# Mutational analysis of a minibinder against UPF0225 protein Q7A_2264

The target was UPF0225 protein Q7A_2264, from Gammaproteobacteria.

Target sequence: MKNQLCPCQSQSIYDECCGFLHQGKQVATNAEQLMRSRYSAFVMHNTSYLQTTIHPSQRQPDDLLNLQQTMETTQWLGLIILEHTETGDQAEVDFIAFYVDKPIGQLHERSRFSRQQGQWFYLDGEFLPPIKLGRNENCVCGSGKKLKRCHG

Starting binder sequence: MMTEEERRELLSFVRRYYDAYAGNPGEYIYPLFYPSSNQRASFERSLRYWVEAYAPDDPELRRLVERFLQSRPEDKLRELERIIEYLERQ

Structure prediction before any mutation:
């Protein structure tokens, strides 16, 4: 058993963070937690969790194949939550997921979520432009190295 | 005015979706939280944000984007090519 840190950048051990949700021992208590758990699921290649946390109204027959293709073609480097807003059973999370590319890739998304029967689901999102990264700032991978010496 | 970096980023965004419309799986850009075939609708809504953020004072780009957004499905690829060509010339 590994005591690895959770990929979601919470600084908690995976088994005590997103692992609880992935194992079905707990459901996300808010949209930010759901978003972090879905990011970790992409890193951990947990396609079942990704499928089941899509709101039923948004599910498509080809979801499994598309998720598998994404996981096979993308190496994730880190996650930043910029904003989380929640109103009743609706929520939005503005985040950036970073991935290996040259220059470093950014998936900047404002995602919508809804809660149904006590469970949060991902609905859809809108892609926003990348943010400017300082070359002398710490790399988003959490290595402690500056971006220019790591993934810059 | 759109910087060279912004132009490259927008061009990359549009090209990735052009490849998705053309059925080229090697260029598939997954939305992390929107992996369905509805990716096209998400792209179209997002394109407005990008144009407003990067090129609010470019009426020609705005015209091309609106033309693309209002085009019929069979014309989408052609209209997207016009946006790509415009961005390549900037």
């Amino acid at each position: 058993m590994k005591n690895q840190l959770c990929p979601c950048q919470s600084q908690s051990i995976y088994d005590e963070c997103c692992g609880f949700l992935h194992q079905g021992k707990q459901v996300a208590t808010n949209a930010e937690q759901l978003m972090r758990s879905r990011y970790s699921a992409f890193v951990m290649h947990n396609t079942s969790y990704l499928q089941t946390t899509i709101h039923p109204s948004q599910r498509q027959p080809d979801d499994l194949l598309n998720l598998q293709q994404t996981m096979e073609t993308t190496q994730w480097l880190g996650l930043i939550i910029l904003e989380h807003t929640e109103t009743g059973d609706q929520a939005e999370v503005d985040f950036i997921a970073f991935y290996v590319d040259k220059p470093i890739g950014q998936l900047h998304e404002r995602s919508r979520f809804s809660r149904q029967q006590g469970q949060w689901f991902y609905l859809d999102g809108e892609f926003l432009p990348p943010i400017k990264l300082g070359r002398n700032e710490n790399c988003v991978c959490g290595s402690g190295k500056k971006l220019k010496r790591c993934h810059g | 005015m759109m910087t060279e970096e912004e132009r490259r980023e927008l061009l990359s965004f549009v090209r990735r979706y052009y490849d998705a419309y053309a059925g080229n799986p090697g260029e598939y850009i997954y939305p992390l939280f929107y992996p369905s075939s509805n990716q096209r609708a998400s792209f179209e809504r997002s394109l407005r944000y990008w144009v407003e953020a990067y090129a609010p004072d470019d009426p020609e780009l705005r015209r091309l984007v609106e033309r693309f957004l209002q085009s019929r499905p069979e014309d989408k690829l052609r209209e997207l090519e016009r946006i790509i060509e415009y961005l390549e010339r900037q």

All structures and changes in binding were computed, and none was measured.

## 1. p.Phe13Tyr/p.Tyr49His

In the starting binder, Phe13 (helix 1) rested on target Phe127, and Tyr49 (helix 2) on target Leu128. With these mutations introduced, predicted affinity fell, and the starting design remained the parent. Both contacts survived, and His49 added a hydrogen bond to target Glu126, but contacts along the binder's interhelical loop changed. The local interactions did not explain the decline.

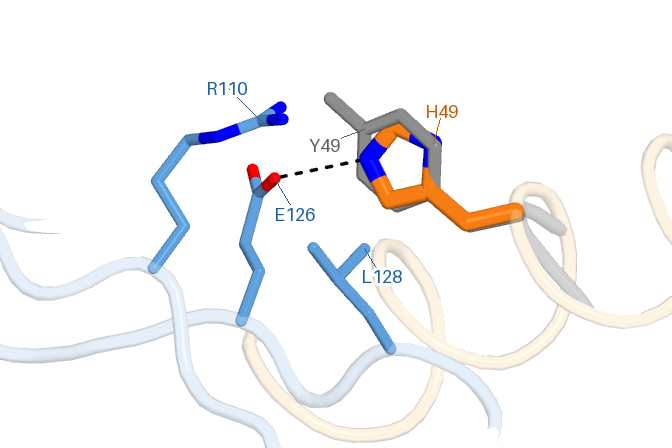
The p.Tyr49His site, with the old side chain in gray, the new in orange and target Arg110, Glu126 and Leu128 in blue. Each close-up shows one of several predicted models, with close polar atoms joined by dashes; the text counts only contacts that most of the models share.

## 2. p.Glu9Asp/p.Arg45Glu

Binder Glu9 (helix 1) lay against target Pro130, while Arg45 (helix 2) formed a salt bridge with target Glu126. The mutations rendered the modelled binder far less adherent and were discarded. The variant could not be placed reliably. Repulsion between the new Glu45 and target Glu126 was a plausible cause, although the shorter Asp9 may have contributed.

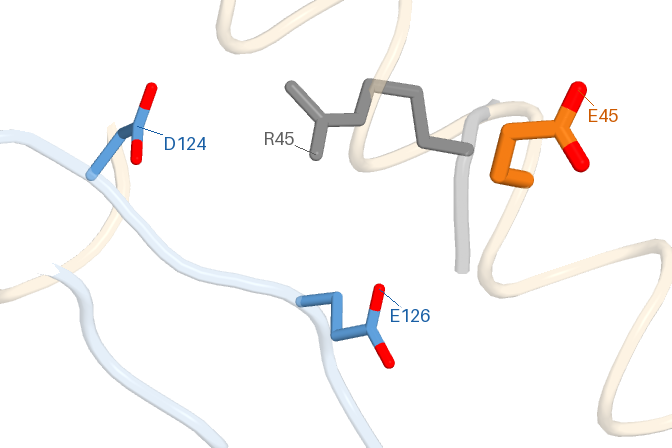
The p.Arg45Glu site with target Asp124 and Glu126.

## 3. p.Leu32Ile/p.Trp50Lys

Binder Leu32 (loop) grazed target Arg38, Phe95 and Glu109. Trp50 (helix 2) hydrogen-bonded to the target's Phe127 backbone and covered its Leu128, Pro129 and Pro130. Predicted affinity after mutation stood far below that of the parent, which was kept. No dependable binding geometry emerged, possibly because lysine lacks the broad ring with which tryptophan supports its hydrogen bond.

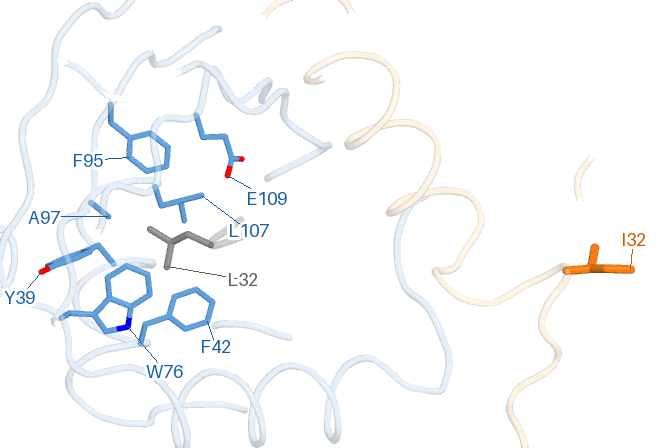
The p.Leu32Ile site, superposed on the parent's pose, with target residues including Phe42, Trp76, Phe95 and Leu107.

## 4. p.Ser36Pro/p.Ser42Ile

Binder Ser36 (loop) contacted target Gln60, and Ser42 (helix 2) hydrogen-bonded to the backbone of target Gly125. Assessed computationally, the variant performed much like the parent and was not retained. Ile42 packed against target Phe127, while Pro36 only brushed target Gln60. New nonpolar packing may have offset the lost polar contacts.

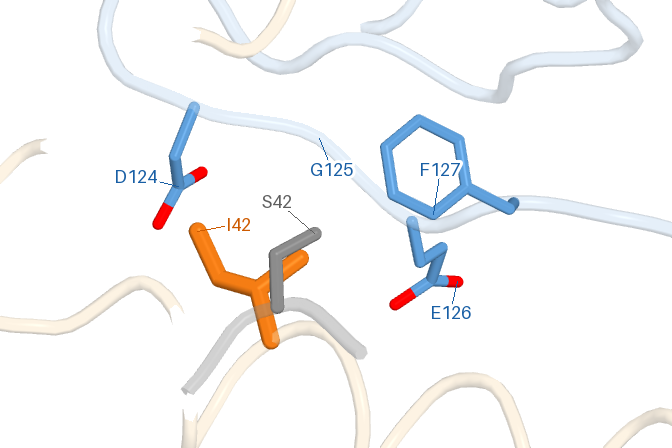
The p.Ser42Ile site with target Asp124 through Phe127.

## 5. p.Ser42Ile/p.Tyr49Ile

The parent's Ser42 bonded to the backbone of target Gly125, and its Tyr49 leaned on target Leu128. The binder carrying both isoleucines outperformed the parent in predicted binding and replaced it. Ile42 again met target Phe127, and Ile49 spanned target Glu126 and Leu128. Branched aliphatic side chains appeared to suit this strand, though neither mutation was tested alone.

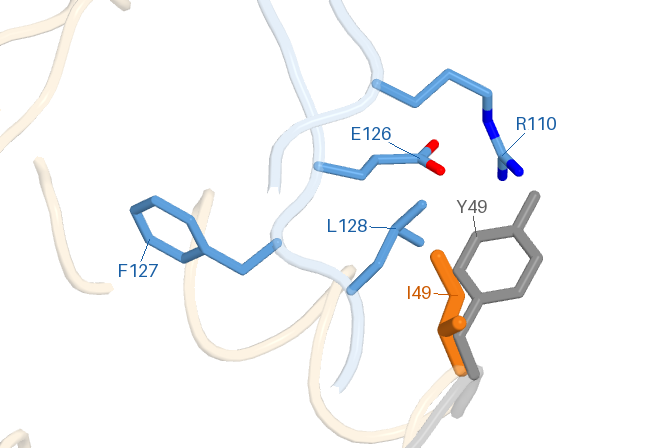
The p.Tyr49Ile site with target Arg110, Glu126, Phe127 and Leu128.

## 6. p.Phe13Tyr/p.Ile42Leu

Binder Phe13 and Ile42 both abutted target Phe127. The mutations weakened predicted binding and were not kept. Both replacements still reached that ring, and Leu42 also touched target Glu126. Lost contacts therefore offered no explanation, although the added hydroxyl or the altered branching may have fitted less well.

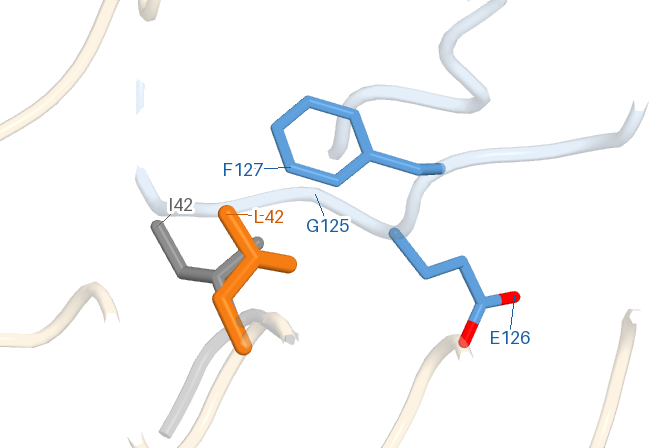
The p.Ile42Leu site with target Gly125, Glu126 and Phe127.

## 7. p.Ile29Asn/p.Pro35Leu

Within the binder loop, Ile29 had no persistent partner and Pro35 lay on target Tyr122. With the mutations introduced, computed affinity held roughly steady, and the parent was retained. The binder shifted, leaving Asn29 and Leu35 in marginal contact with target Thr73 and Asn66, respectively. Neither original side chain seemed essential in this arrangement of the loop.

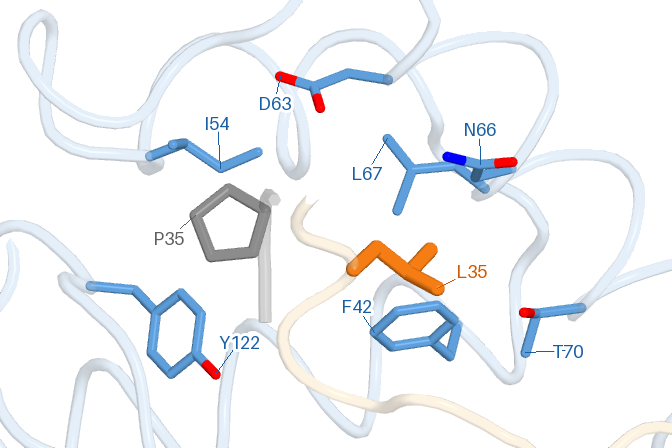
The p.Pro35Leu site with target residues including Asn66, Leu67 and Tyr122.

## 8. p.Tyr17Arg/p.Leu32Asp/p.Ser36Leu/p.Tyr54Arg

Binder Tyr17 (helix 1) contacted target Phe127, and Tyr54 (helix 2) target Pro129. In the loop, Leu32 skimmed target Phe42, Leu67 and Leu107, and Ser36 target Gln60 and Asp63. The mutations made the binder less adherent in the prediction and were dropped. Both arginines kept the tyrosines' partners, and Leu36 reached target Asp62 and Asn66. Asp32, however, sat near target Glu109, where like-charge repulsion may have outweighed the added contacts.

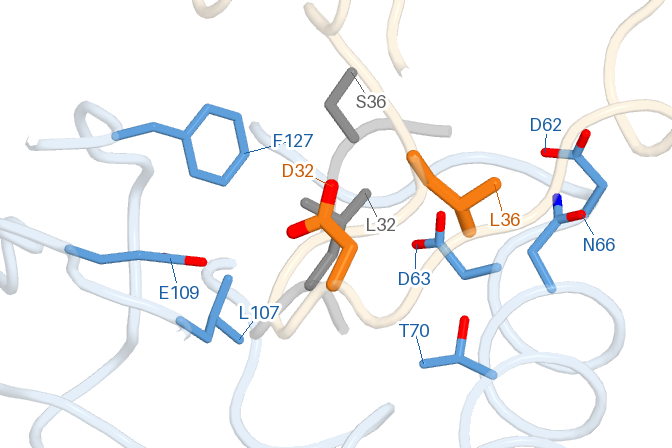
The p.Leu32Asp/p.Ser36Leu sites with target residues including Asp62, Asn66, Glu109 and Phe127.

## 9. p.Ser36Pro/p.Ser37Gly

These binder loop serines made only glancing contacts, Ser36 with target Gln60 and Asp63, and Ser37 with target Gln60 and Asp62. Predicted affinity after mutation stood above that of the parent, and the variant was carried forward. Pro36 nestled among target Ile54, Gln58, Tyr122, Leu123 and Asp124, while binder Pro35 gained target Glu109 and Phe127. Since Pro36 had not reached this site in step 4, the flexible glycine may have let it settle there, although the variants also differed at binder position 49.

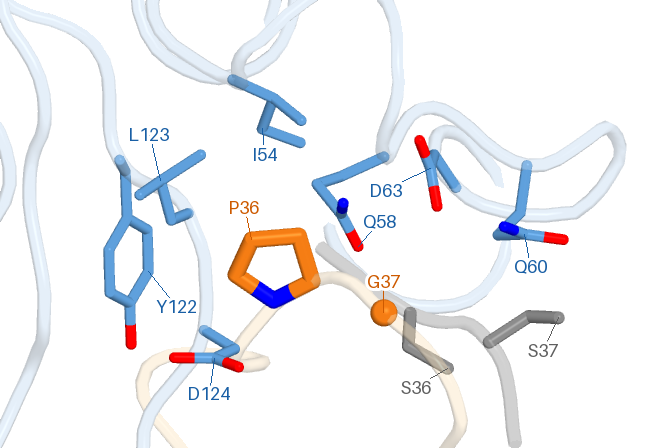
The p.Ser36Pro/p.Ser37Gly sites with target residues including Ile54, Gln58, Tyr122 and Asp124.

## 10. p.Glu9Pro/p.Tyr34His

Binder Glu9 touched target Pro130, and Tyr34 (loop) hydrogen-bonded to target Asn66. On computational assessment, the variant underperformed the parent and was set aside. His34 moved to target Tyr122, Pro9 made no lasting contact, and binder Pro35 lost its recently gained partners. Proline may have disturbed helix 1, or histidine may have unsettled the loop.

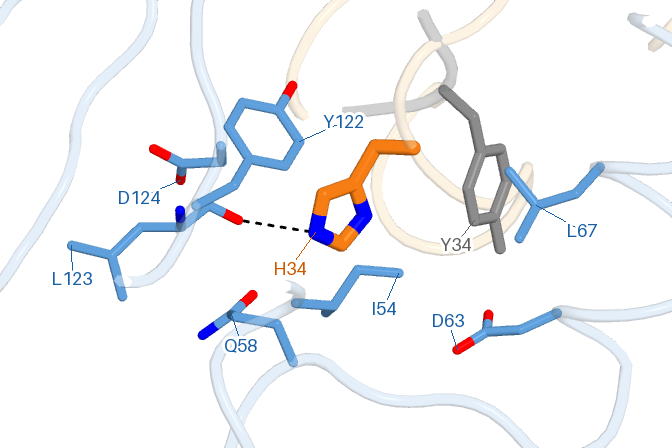
The p.Tyr34His site with target residues including Ile54, Asp63 and Tyr122.

## 11. p.Phe13Tyr/p.Pro31Leu/p.Ile49Val/p.Ala53Met

Binder Phe13 met target Phe127, and Pro31 (loop) target Thr74. On helix 2, Ile49 covered target Glu126 and Leu128, while Ala53 scarcely reached target Pro129. The binder carrying these mutations was predicted to bind far more weakly than the parent, which was kept. Met53 gained packing against target Pro129, but Tyr13 loosened, Leu31 disengaged and Val49 kept only target Leu128. Binder Arg45 also lost its salt bridge, so several losses probably accumulated.

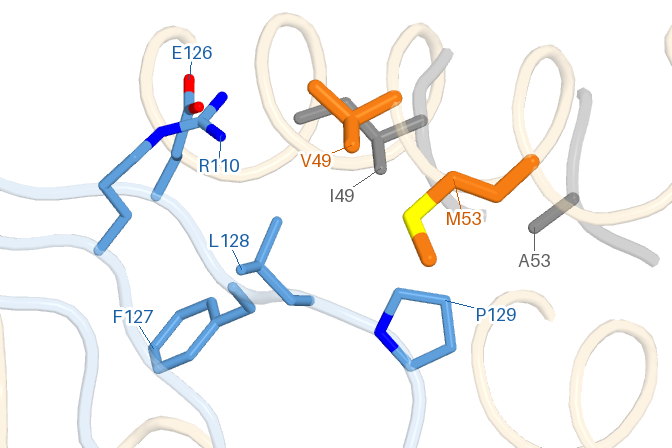
The p.Ile49Val/p.Ala53Met sites with target Arg110 and Glu126 through Pro129.

## 12. p.Leu32Tyr/p.Tyr34Pro/p.Arg40Glu/p.Tyr54Trp

Binder Leu32 lightly touched target Phe42, Thr70, Trp76 and Leu107, and Tyr34 bonded to target Asn66. On helix 2, Arg40 had no stable partner and Tyr54 rested on target Pro129. The mutations improved predicted binding and entered the parent together.

Tyr32 packed against target Trp76, Tyr99, Leu107 and Phe127, and Trp54 covered target Pro129 and Pro130. Pro34 made little contact and Glu40 none that persisted, but binder Phe33 gained target Ile54, Asp63 and Asn66 while leaving target Phe95 and Leu107. The larger rings plausibly covered nonpolar surface better, though no single mutation could be credited.

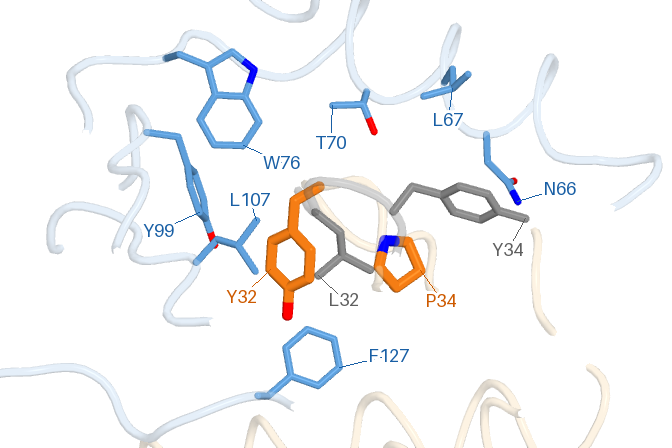
The p.Leu32Tyr/p.Tyr34Pro sites with target residues including Asn66, Trp76, Tyr99, Leu107 and Phe127.

## 13. p.Pro31Ile/p.Pro35Arg/p.Trp50Tyr/p.Trp54Tyr

Binder Pro31 engaged target Thr74 and Tyr99, and Pro35 lay against target Glu109, Asp124, Gly125 and Phe127. The two tryptophans together spanned target Phe127 through Pro130. With the mutations introduced, predicted affinity fell sharply, and the parent was retained. Arg35 formed a salt bridge with target Glu109, but the binder shifted, Ile31 disengaged and Tyr32 lost most of its packing. Tyr50 lacked the hydrogen bond to the target backbone, and Tyr54 reached only target Pro129. The new charge pairing apparently could not compensate.

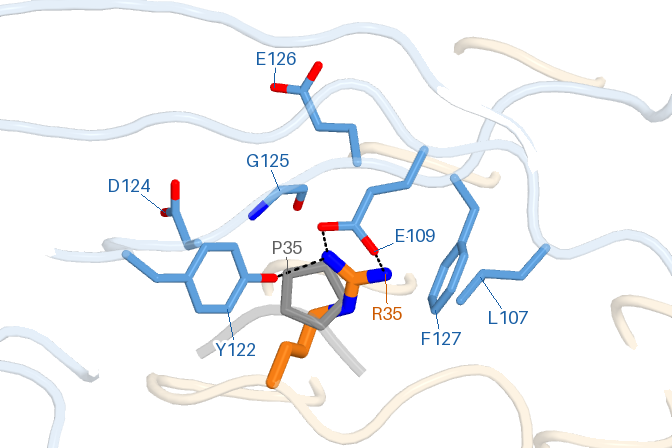
The p.Pro35Arg site with target residues including Glu109, Tyr122, Gly125 and Phe127.

## 14. p.Ile42Tyr/p.Arg45Glu

Binder Ile42 adjoined target Phe127, while Arg45 bonded to the target's Gly125 backbone and paired with its Glu126. The mutations left the modelled binder far less adherent and were discarded. Tyr42 still met target Phe127, but Glu45 had no steady partner, and the binder moved, losing contacts at its Pro31 and Tyr32. As in step 2, charge reversal beside an acidic strand was a likely cause, though it was never isolated.

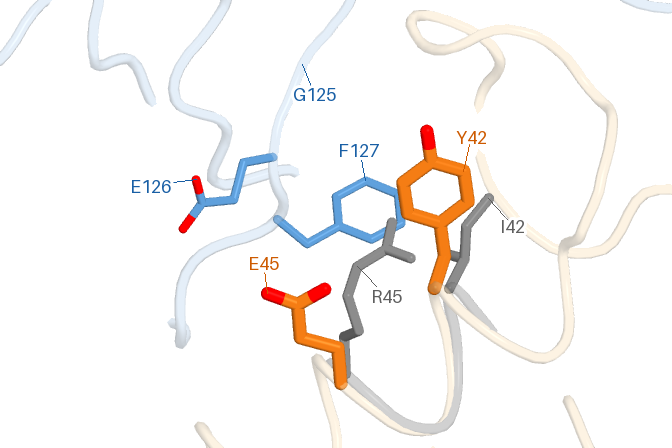
The p.Ile42Tyr/p.Arg45Glu sites, with the parent superposed on the new pose, beside target Gly125, Glu126 and Phe127.

## 15. p.Phe33Tyr/p.Pro35Tyr

In the binder loop, Phe33 sat among target Phe42, Ile54, Asp63, Asn66 and Leu67, and Pro35 against target Glu109, Asp124, Gly125 and Phe127. Computed affinity after mutation stood far below that of the parent, which was kept. Tyr33 hydrogen-bonded to target Arg38 and Tyr35 to target Glu109, yet both packed less extensively than their predecessors. The added bulk and polarity probably spoiled a close fit.

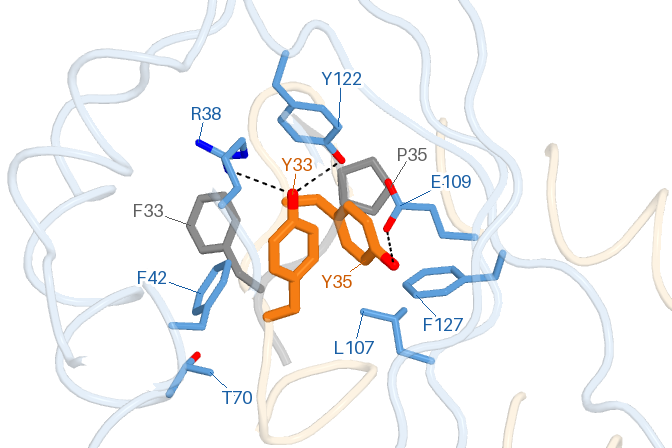
The p.Phe33Tyr/p.Pro35Tyr sites with target residues including Arg38, Phe42, Glu109 and Phe127.

## 16. p.Phe33Val/p.Pro35Asn

Binder Phe33 occupied the site around target Phe42 and Leu67, and Pro35 bridged target Glu109 and the Phe127 strand. Assessed in the model, the variant underperformed the parent and was not adopted. Val33 touched only target Leu107, while Asn35 bonded to the backbone of target Gly125 but left target Glu109 and Phe127. Valine was probably too small to replace the ring, though either mutation could have been responsible.

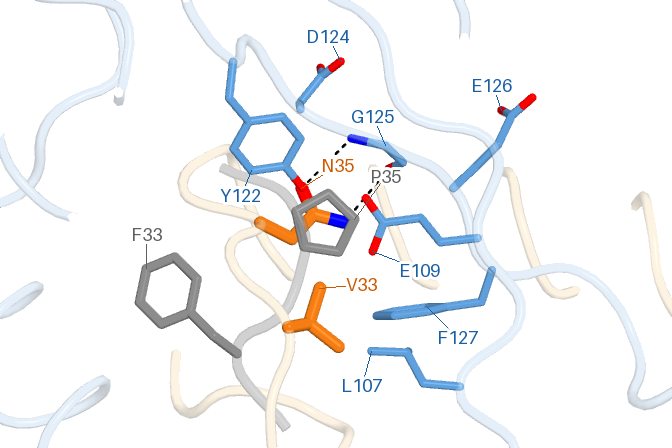
The p.Phe33Val/p.Pro35Asn sites with target residues including Leu107, Glu109, Asp124 and Gly125.

## The resulting design and the target's preferences

The best design arose in step 12 and was predicted to bind far better than the starting binder, with a confidently modelled interface. It carried p.Leu32Tyr/p.Tyr34Pro/p.Ser36Pro/p.Ser37Gly/p.Arg40Glu/p.Ser42Ile/p.Tyr49Ile/p.Tyr54Trp.

Final binder sequence: MMTEEERRELLSFVRRYYDAYAGNPGEYIYPYFPPPGNQEAIFERSLRIWVEAWAPDDPELRRLVERFLQSRPEDKLRELERIIEYLERQ

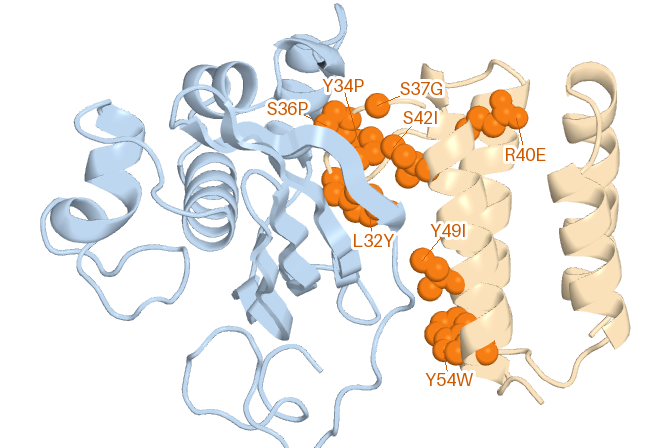
The final complex, with the target in pale blue, the binder in pale orange and side chains differing from the start as orange spheres.

Because mutations were always combined, preferences at single positions remained inferences. The predictions favored a binder whose helix 2 followed the target from Gly125 to Pro130. That helix offered isoleucines at 42 and 49 for packing, Arg45 for the charge of target Glu126, Ser46 and Trp50 for backbone hydrogen bonds, and tryptophan rings at 50 and 54 over the target's prolines. Binder Phe13 added packing against target Phe127. In the binder loop, the predictions favored aromatic Tyr32 and Phe33 on largely nonpolar patches, and compact prolines at 31, 35 and 36, followed by glycine at 37.

The predictions disfavored binders with an acidic residue at 32 or 45, tyrosine at 13, or the tested replacements for Glu9, Phe33 or Trp50. Overall, they favored close nonpolar packing, and new hydrogen bonds or salt bridges did not rescue variants that gave it up.